# Shaping a nanobody against Leptospira Prp

A cysteine, the residue that gives this enzyme its class name, sits at one end of the site explored here. The target is the ribosomal processing cysteine protease Prp from Leptospira, possibly a single domain of it, and the binder is a 125-residue nanobody. All structures and binding effects described here come from prediction rather than measurement.

Target sequence: MIRIRITRTGEFYSSLESEGHSSVSFGKKGENLLCSAVSVLVQTLYLYLLQSGKTKPAEVRDGYLRFEVLEQDVLIQNSFDLVLSGLKNLKNQYPTEIELIGVPENGT

Starting nanobody: QVQLQESGGGTVQPGGSLKLSCSAAPEIISIAYLMGWFRQAPGQEREFVAGITWLGGYAYYADSVKGRFTISRDNAMNAVYLQMNSVKAEDTAVYYCAAESLRIIGGRFSKIDYWGQGTQVTVSS

Computed backbone of the complex, before any changes:
């Protein structure tokens, strides 16, 4: 199971933590397509915010990533919402493989 | 082949200034998102000093050096610099240039760190 934990201060996103992996591939060729899709979405959010000066460097370990935002602004809010749309869609398709924690809408 | 190479270390008086340089090999530049400096005093753990995002140029500092040290980069020269001002005895350490790549390997996050060999900075009267 992949767990995505999001914290907020009021309605503003303040951190994301991603941990866990599915060792069971959903790909037909031994590829872990679901883990890769989740990892790309999370990594894209982090790297975009990092390159925009909106986050501190993440804590990264094998299968783990956590970062905190430095401020509250619309770029951060919109970036999280964009990536969460993708993660929610994946959760809807693979509800036993993905857990979204601290997300304000659609059953979190 | 050397991927990261530091220079500019030496002895400096308290309150003085020193500038460190780090040259990065082209293959490091193509994959690194964050470059910076760590330091290690004898008997201590290696600690973060300063980092800079390669594309955006945003700098990050440890609290102990904020306001005294300035990190910068020169994308044309594939180089990162650390301007050390108002140095203190506690700044004495081996300074390492570092680059960080964030990869996805087998669907998992993988942080790959690249390190230089280090350059000694000694703050003494």
């Amino acid at each position: 199971m992949i767990r995505i934990r999001i914290t907020r201060t009021g309605e503003f996103y303040s951190s994301l933590e991603s941990e866990g992996h599915s060792s069971v591939s959903f790909g037909k060729k031994g590829e872990n397509l679901l883990c890769s899709a989740v990892s790309v979405l999370v990594q894209t959010l982090y790297l975009y915010l990092l390159q925009s000066g909106k986050t501190k460097p993440a804590e990264v370990r094998d299968g783990y990533l956590r970062f905190e935002v430095l401020e509250q602004d619309v770029l951060i809010q919109n970036s999280f919402d964009l990536v969460l749309s993708g993660l929610k869609n994946l959760k809807n398709q693979y509800p036993t493989e993905i857990e979204l924690i601290g997300v304000p809408e659609n059953g979190t | 082949q050397v991927q990261l190479q530091e220079s500019g270390g030496g002895t400096v008086q308290p309150g003085g200034s020193l500038k460190l340089s780090c040259s990065a090999a082209p293959e490091i530049i193509s994959i690194a998102y964050l470059m910076g400096w760590f330091r290690q005093a004898p008997g201590q753990e290696r600690e973060f000093v300063a980092g800079i995002t390669w594309l955006g140029g945003y700098a990050y500092y440890a609290d102990s050096v904020k306001g005294r040290f300035t990190i910068s980069r020169d994308n044309a020269m594939n180089a990162v610099y650390l301007q050390m001002n108002s140095v203190k005895a506690e700044d004495t350490a081996v300074y390492y240039c570092a680059a960080e790549s964030l990869r996805i390997i087998g669907g998992r996050f993988s942080k790959i760190d690249y390190w230089g060999q280090g350059t000694q900075v000694t703050v003494s009267s």

Numbering runs sequentially along each chain, without an antibody scheme. The target offers a helical stretch from C35 to S52, flanked by loops and by strands carrying V60 and L65. Initially, the nanobody's CDR1 and CDR2 loops gather around target L47 to P57, while CDR3 reaches across target S39, Q43 and the strands.

Each candidate adds substitutions to the parent, the best design so far, and is compared with it. Substitutions always refer to the nanobody.

## L55P and I104F

What do proline in CDR2 and phenylalanine in CDR3 do?

Result: The candidate ranks far worse and is dropped. In the parent, L55 only grazes target Q51, while I104 rests on target S39, V40 and Q43. No reliable pose emerges after the change. The ring may crowd the helix, or proline may distort CDR2.

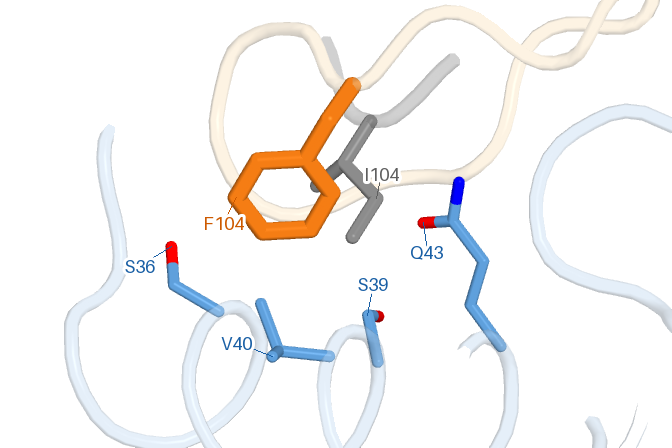
I104F beside target S36, S39, V40 and Q43, with the old side chain gray, the new one orange and target residues blue. Throughout, dashed lines are the polar contacts of just the one model drawn; the text goes by what most predictions agree on, which may be fewer bonds.

## G56Q and R103S

How does lengthening CDR2 position 56 while shortening CDR3 position 103 fare?

Result: The modelled interaction gets weaker, so the parent stays. Q56 lies against target Q51, which glycine only brushed, and position 103 still just skims target Q43. Neighbouring I104 loses its own contact with Q43, which may outweigh the gain.

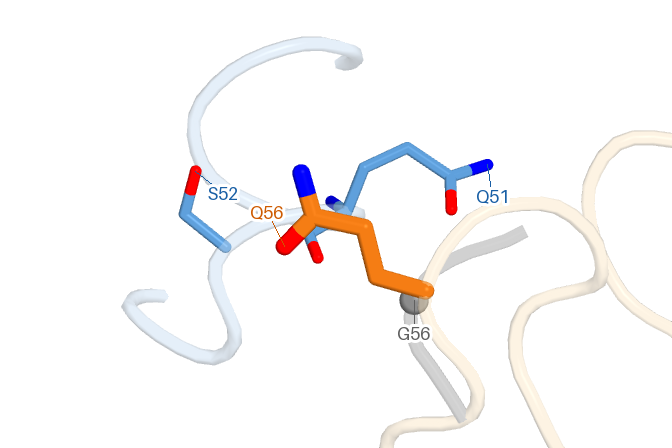
G56Q with target Q51 and S52.

## L34S and L55R

What if leucines in CDR1 and CDR2 turn polar?

Result: The pair is predicted to be harmful and is not kept. S34 gives up leucine's contact with target P57, and R55 remains marginal at target Q51. Nanobody Y60 also loses its packing on target L50 and its hydrogen bonds to the L50 and T55 backbone. Removing nonpolar bulk may loosen this patch.

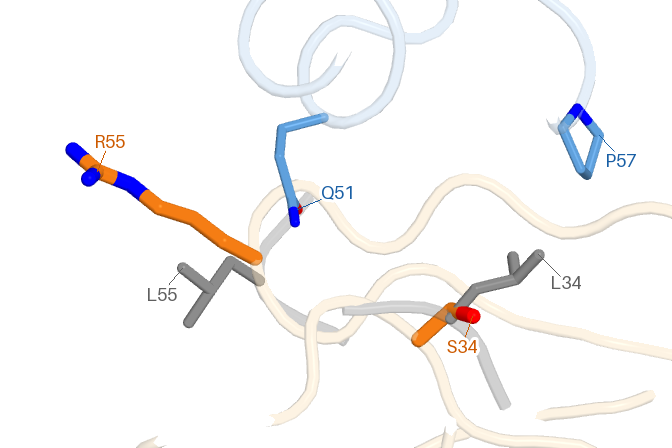
L55R and L34S with target Q51 and P57.

## G106T and R108E

How does CDR3 respond to a threonine and a charge reversal?

Result: This is a poorer predicted binder, and it is set aside. T106 reaches target F26, where glycine merely skirted N32. E108 still meets target H21 but loses arginine's contact with G63 and salt bridge to D62, which it may now repel. Nanobody G107 also loses its backbone hydrogen bond to target S39.

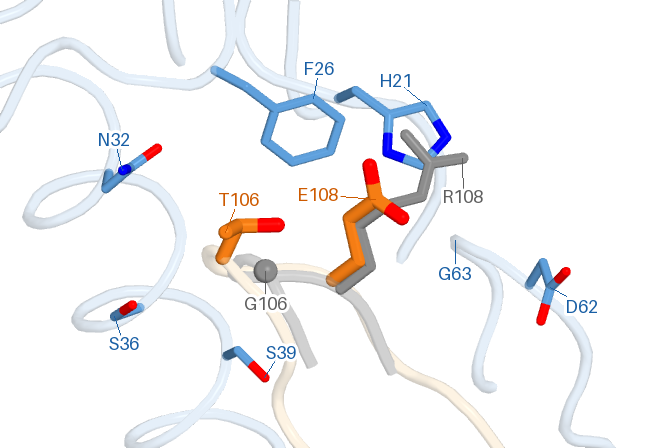
R108E and G106T with target H21, F26, N32, S39 and D62.

## F109P and S110K

What follows from proline and lysine side by side in CDR3?

Result: The candidate ranks better and becomes the parent. P109 keeps phenylalanine's contacts with target Q43, G63 and L65, but not those with S39, V42 and Y64 or the backbone hydrogen bond to G63. K110 grazes target V60, where serine had no steady partner. Nanobody Y33 gains packing on target L50, while Y60 loses its hydrogen bond there.

These contacts do not explain the gain. Proline may stiffen the loop in a useful shape, but neither substitution is tested alone.

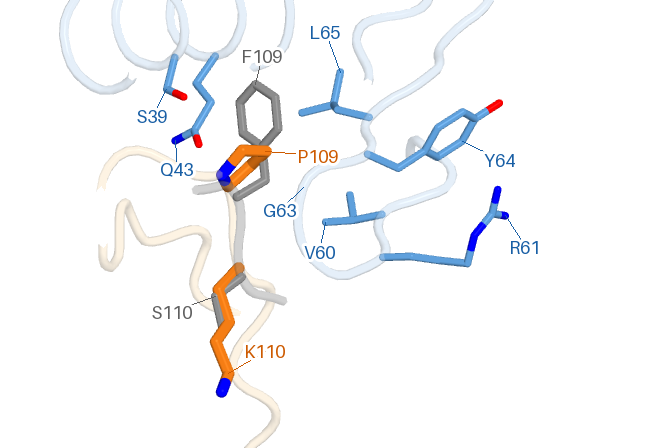
F109P and S110K with target Q43, V60, G63 and L65.

## Y60F and P109R

What if CDR2 loses a hydroxyl and the new proline becomes arginine?

Result: The modelled interaction gets much weaker, and both are discarded. F60 keeps target K56 and P57 but loses L50 and the hydrogen bond to the T55 backbone. R109 hydrogen-bonds to target S18 and S39, retaining L65 but leaving Q43 and G63. Nanobody R108 loses its salt bridge too. The new bonds may not repay placing a charge beside a leucine.

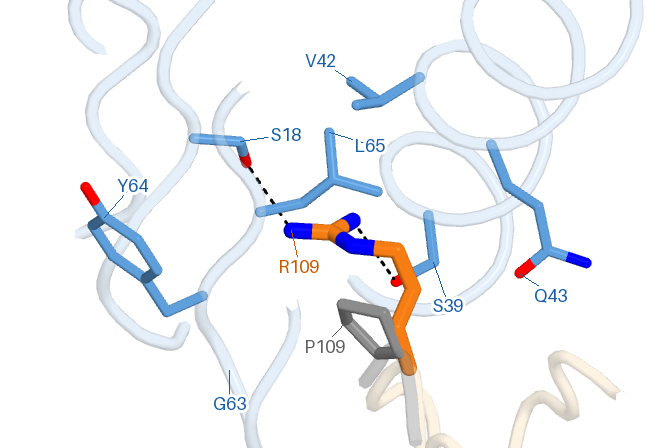
P109R with target S18, S39, Q43, G63 and L65.

## L55G and G107D

How do a new glycine in CDR2 and an aspartate in CDR3 fare?

Result: They are expected to hurt badly, so the parent stands. L55, which packs against target Q51 in this parent, gives way to a glycine with no steady contact. D107 keeps the backbone hydrogen bond to target S39 and adds contacts with N32 and C35. Its bulk or charge may displace CDR3, since nanobody I104 leaves target Q43 and R108 loses its salt bridge.

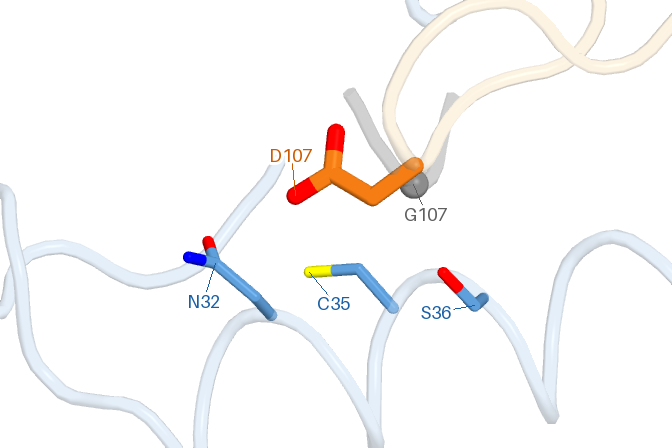
G107D with target N32, C35 and S36.

## Y58W and L102A

What about a larger ring in CDR2 and a smaller side chain in CDR3?

Result: The candidate ranks far worse and is rejected. The parent's Y58 covers target Q51, S52 and G53, and its L102 sits among target Q43, Y46, L47 and V60. The candidate cannot be placed with confidence. Alanine probably leaves that largely nonpolar hollow unfilled, though tryptophan may contribute.

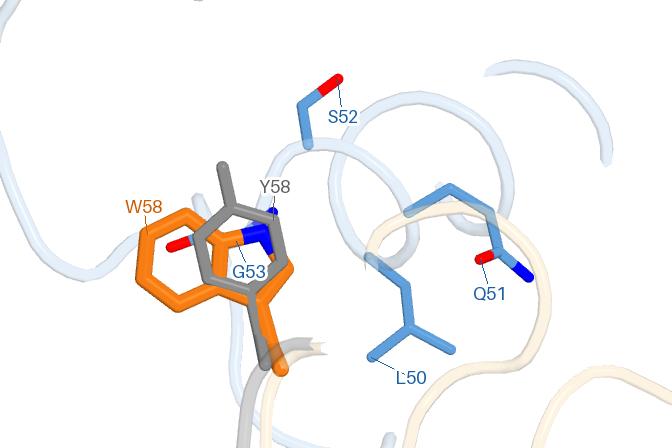
Y58W with target L50, Q51, S52 and G53.

## L34K and W54M

What do lysine in CDR1 and methionine in CDR2 bring?

Result: They give a much poorer predicted binder and go no further. The parent's L34 leans on target P57, while W54 hardly reaches target Q51. With no trustworthy pose, the cause is uncertain, but lysine, like serine earlier, seems a poor partner for a nonpolar proline ring.

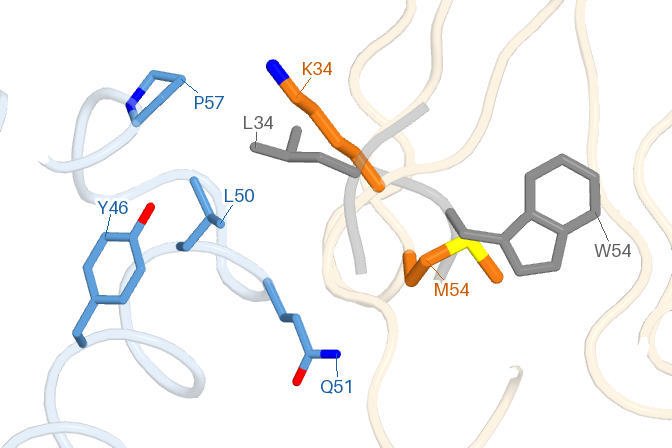
L34K and W54M with target Y46, L50, Q51 and P57.

## T53D and L102N

What happens with aspartate in CDR2 and asparagine in CDR3?

Result: The pair is predicted to be very harmful, leaving the parent unchanged. The parent's T53 rests on target L50, and L102 on target Q43, Y46, L47 and V60. No dependable pose is found. Both replacements would plausibly shed water without finding enough polar partners.

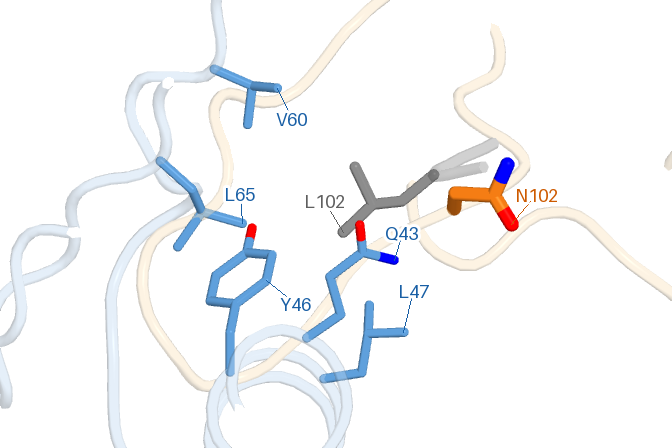
L102N, laid onto the parent's pose, with target Q43, Y46, L47, V60 and L65.

## G56Y and P109R

How does arginine at CDR3 position 109 fare alongside tyrosine in CDR2?

Result: The candidate ranks far worse and is abandoned. In the parent, the G56 backbone hydrogen-bonds to target Q51, and P109 lies on target Q43, G63 and L65. The new arrangement is unresolved. A second setback with R109 casts suspicion on it, although tyrosine could also disturb CDR2.

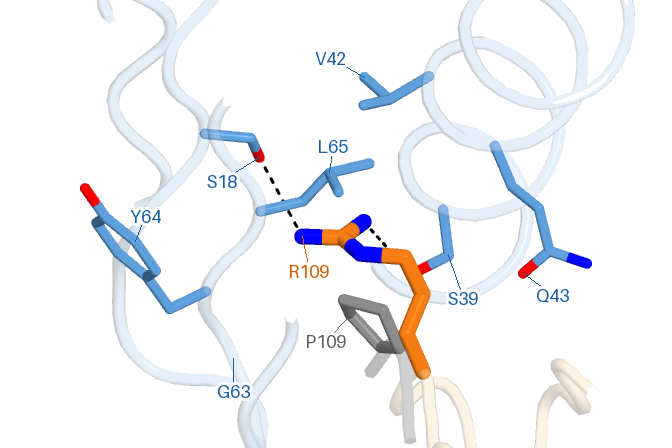
P109R with target S39, V42, Q43, G63 and L65.

## L55G and G106S

What if glycine at CDR2 position 55 is paired with serine in CDR3?

Result: The pair is predicted to be harmless but no improvement, so the parent remains. G55 replaces leucine's packing on target Q51 with a backbone hydrogen bond. Position 106 stays peripheral, brushing target G30 instead of N32. Since L55G is tolerated here, G107D is the likelier cause of the earlier loss.

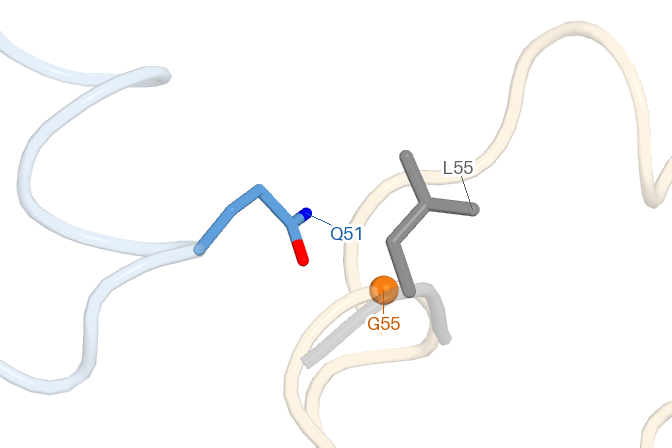
L55G with target Q51.

## R103K and P109I

How do lysine and isoleucine behave in CDR3?

Result: The modelled interaction stays about the same, and neither is adopted. K103 skims target Q43 as arginine did. I109 keeps target L65, exchanges packing on Q43 and G63 for S39 and V42, and restores the backbone hydrogen bond to G63. Nanobody R108 loses its salt bridge, so gains and losses may cancel. Position 109 appears to accept several nonpolar shapes.

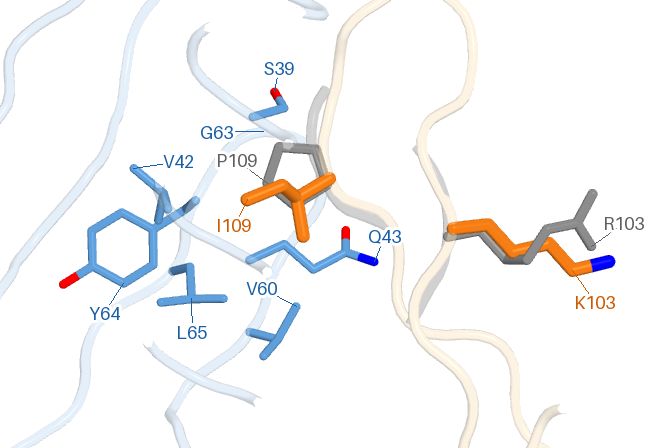
P109I and R103K with target S39, V42, Q43, G63 and L65.

## Y60H and I104N

What do histidine in CDR2 and asparagine in CDR3 change?

Result: The modelled interaction gets far weaker, and the parent is retained. H60 only grazes target P57, giving up tyrosine's contacts with L50, T55 and K56. N104 hydrogen-bonds to target S39 but loses isoleucine's packing on S39, V40 and Q43, while nanobody G107 loses its own bond to S39. Polar contact seems a poor exchange for this packing.

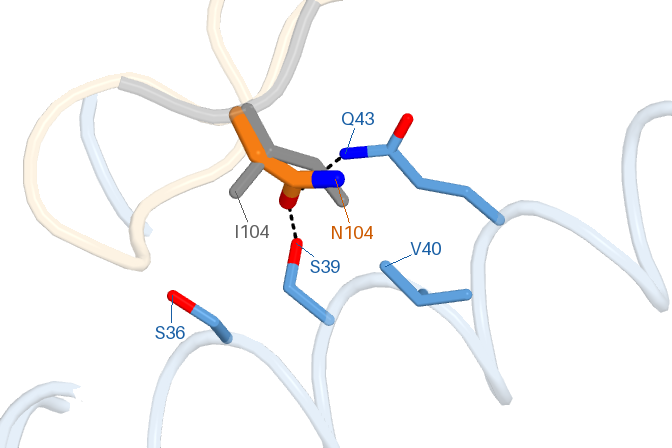
I104N with target S36, S39, V40 and Q43.

## T53S and Y60L

What comes of two smaller side chains in CDR2?

Result: The candidate ranks worse and is not carried forward. S53, lacking threonine's methyl group, only brushes target L50 and Q51. L60 keeps target P57 but loses L50, T55 and K56. Thinner coverage of L50 may explain the decline, though CDR3 contacts shift too.

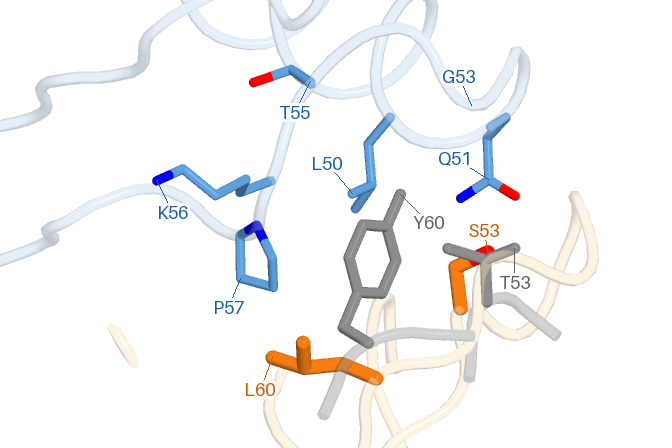
Y60L and T53S with target L50, Q51, T55, K56 and P57.

## G56P and L102Y

How do proline in CDR2 and tyrosine in CDR3 fare?

Result: They are expected to hurt severely and are dropped. The parent's G56 bonds through its backbone to target Q51, and L102 fills the hollow by target Y46 and L47. No convincing pose results. Proline restricts the backbone and lacks an amide hydrogen, while tyrosine may overfill the hollow.

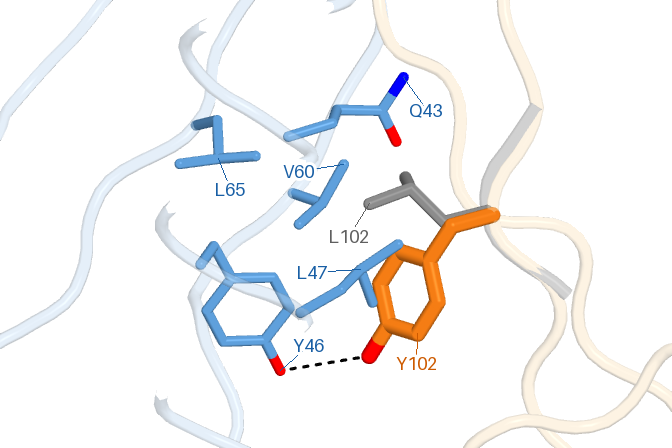
L102Y with target Q43, Y46, L47, V60 and L65.

## I104V and G107A

What if CDR3 loses a carbon at one position and gains one at another?

Result: This is a far poorer predicted binder, so the parent stays. Its I104 covers target S39, V40 and Q43, and its G107 backbone bonds to S39. The candidate has no credible pose. Valine may fall short, or alanine may crowd the turn; either would suggest a tight fit.

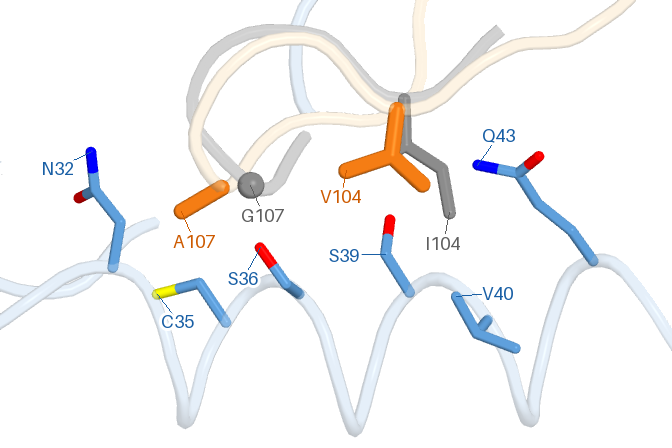
I104V and G107A with target C35, S36, S39, V40 and Q43.

## Y33W and T53K

What do larger side chains in CDR1 and CDR2 do?

Result: The candidate ranks far worse and is discarded. The parent's Y33 lies on target Y46, L47 and L50, with a backbone hydrogen bond to Q51, and T53 also meets L50. No pose can be trusted afterwards. Added bulk, or a charge against leucine, may be responsible.

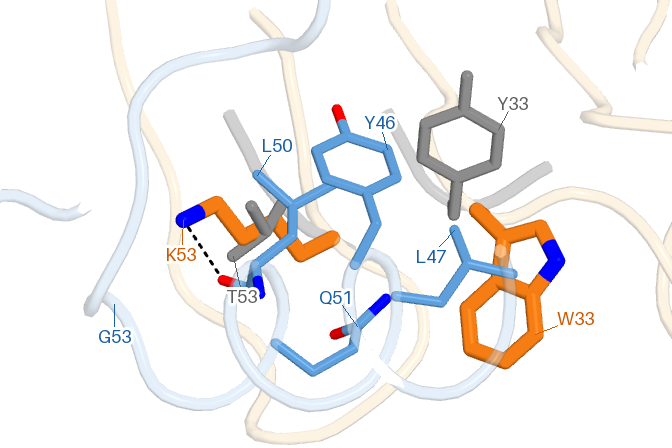
Y33W and T53K with target Y46, L47, L50 and Q51.

## Y33D and L34I

What follows from aspartate and isoleucine together in CDR1?

Result: The pair is predicted to be helpful, and both substitutions are kept. D33 leaves target Y46 and L50 but holds L47 and the backbone hydrogen bond to Q51. I34 adds target L50 to leucine's contact with P57. Nanobody L102 gains target L65, while Y60 loses its bond to T55 and P109 leaves Q43. Isoleucine may take over the covering of L50, but the credit cannot be divided.

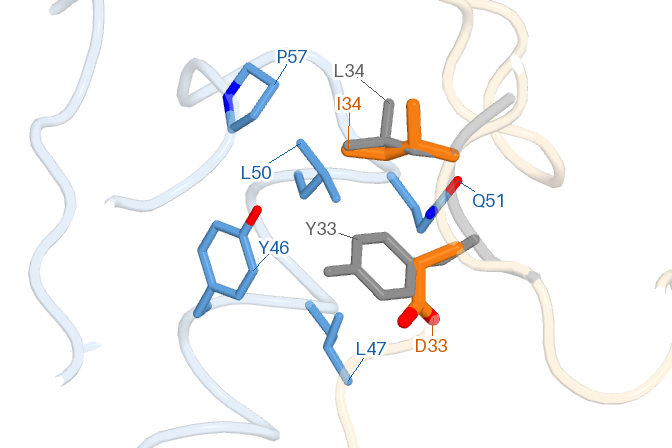
Y33D and L34I with target Y46, L47, L50, Q51 and P57.

## The resulting design

The best design carries Y33D, L34I, F109P and S110K. It ranks far better than the start, and its predicted interface is confident.

Final nanobody: QVQLQESGGGTVQPGGSLKLSCSAAPEIISIADIMGWFRQAPGQEREFVAGITWLGGYAYYADSVKGRFTISRDNAMNAVYLQMNSVKAEDTAVYYCAAESLRIIGGRPKKIDYWGQGTQVTVSS

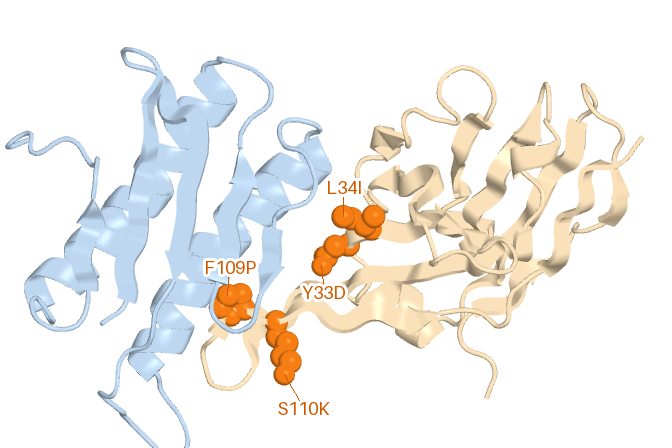
The final complex, with the target pale blue, the nanobody pale orange and side chains that differ from the start as orange spheres.

## What this target wants

Because substitutions come in pairs, preferences at single positions are inferences.

In CDR3, the predictions favor leucine at 102, among target Q43, Y46, L47, V60 and L65, and isoleucine at 104, against target S39, V40 and Q43. Every candidate altering either ranks far worse. They favor glycine at 107, with its backbone bonded to target S39, and a nonpolar residue such as proline or isoleucine at 109, over target L65. Arginine at 108 suits target D62, although its salt bridge can be lost without a net penalty.

In CDR1 and CDR2, the predictions favor covering target L50 and P57 with an aliphatic residue at 34, threonine at 53 and tyrosine at 60. Target Q51 takes backbone hydrogen bonds from positions 33, 55 and 56, with nanobody Y58 packed alongside. Glycine is preferred at 56, while 33 needs no aromatic ring when paired with I34.

The changes to avoid, on these predictions, are resizing 102 or 104, replacing the glycines at 56 and 107, reversing the charge at 108, and putting charged or more polar side chains at 34, 53, 102, 104 or 109.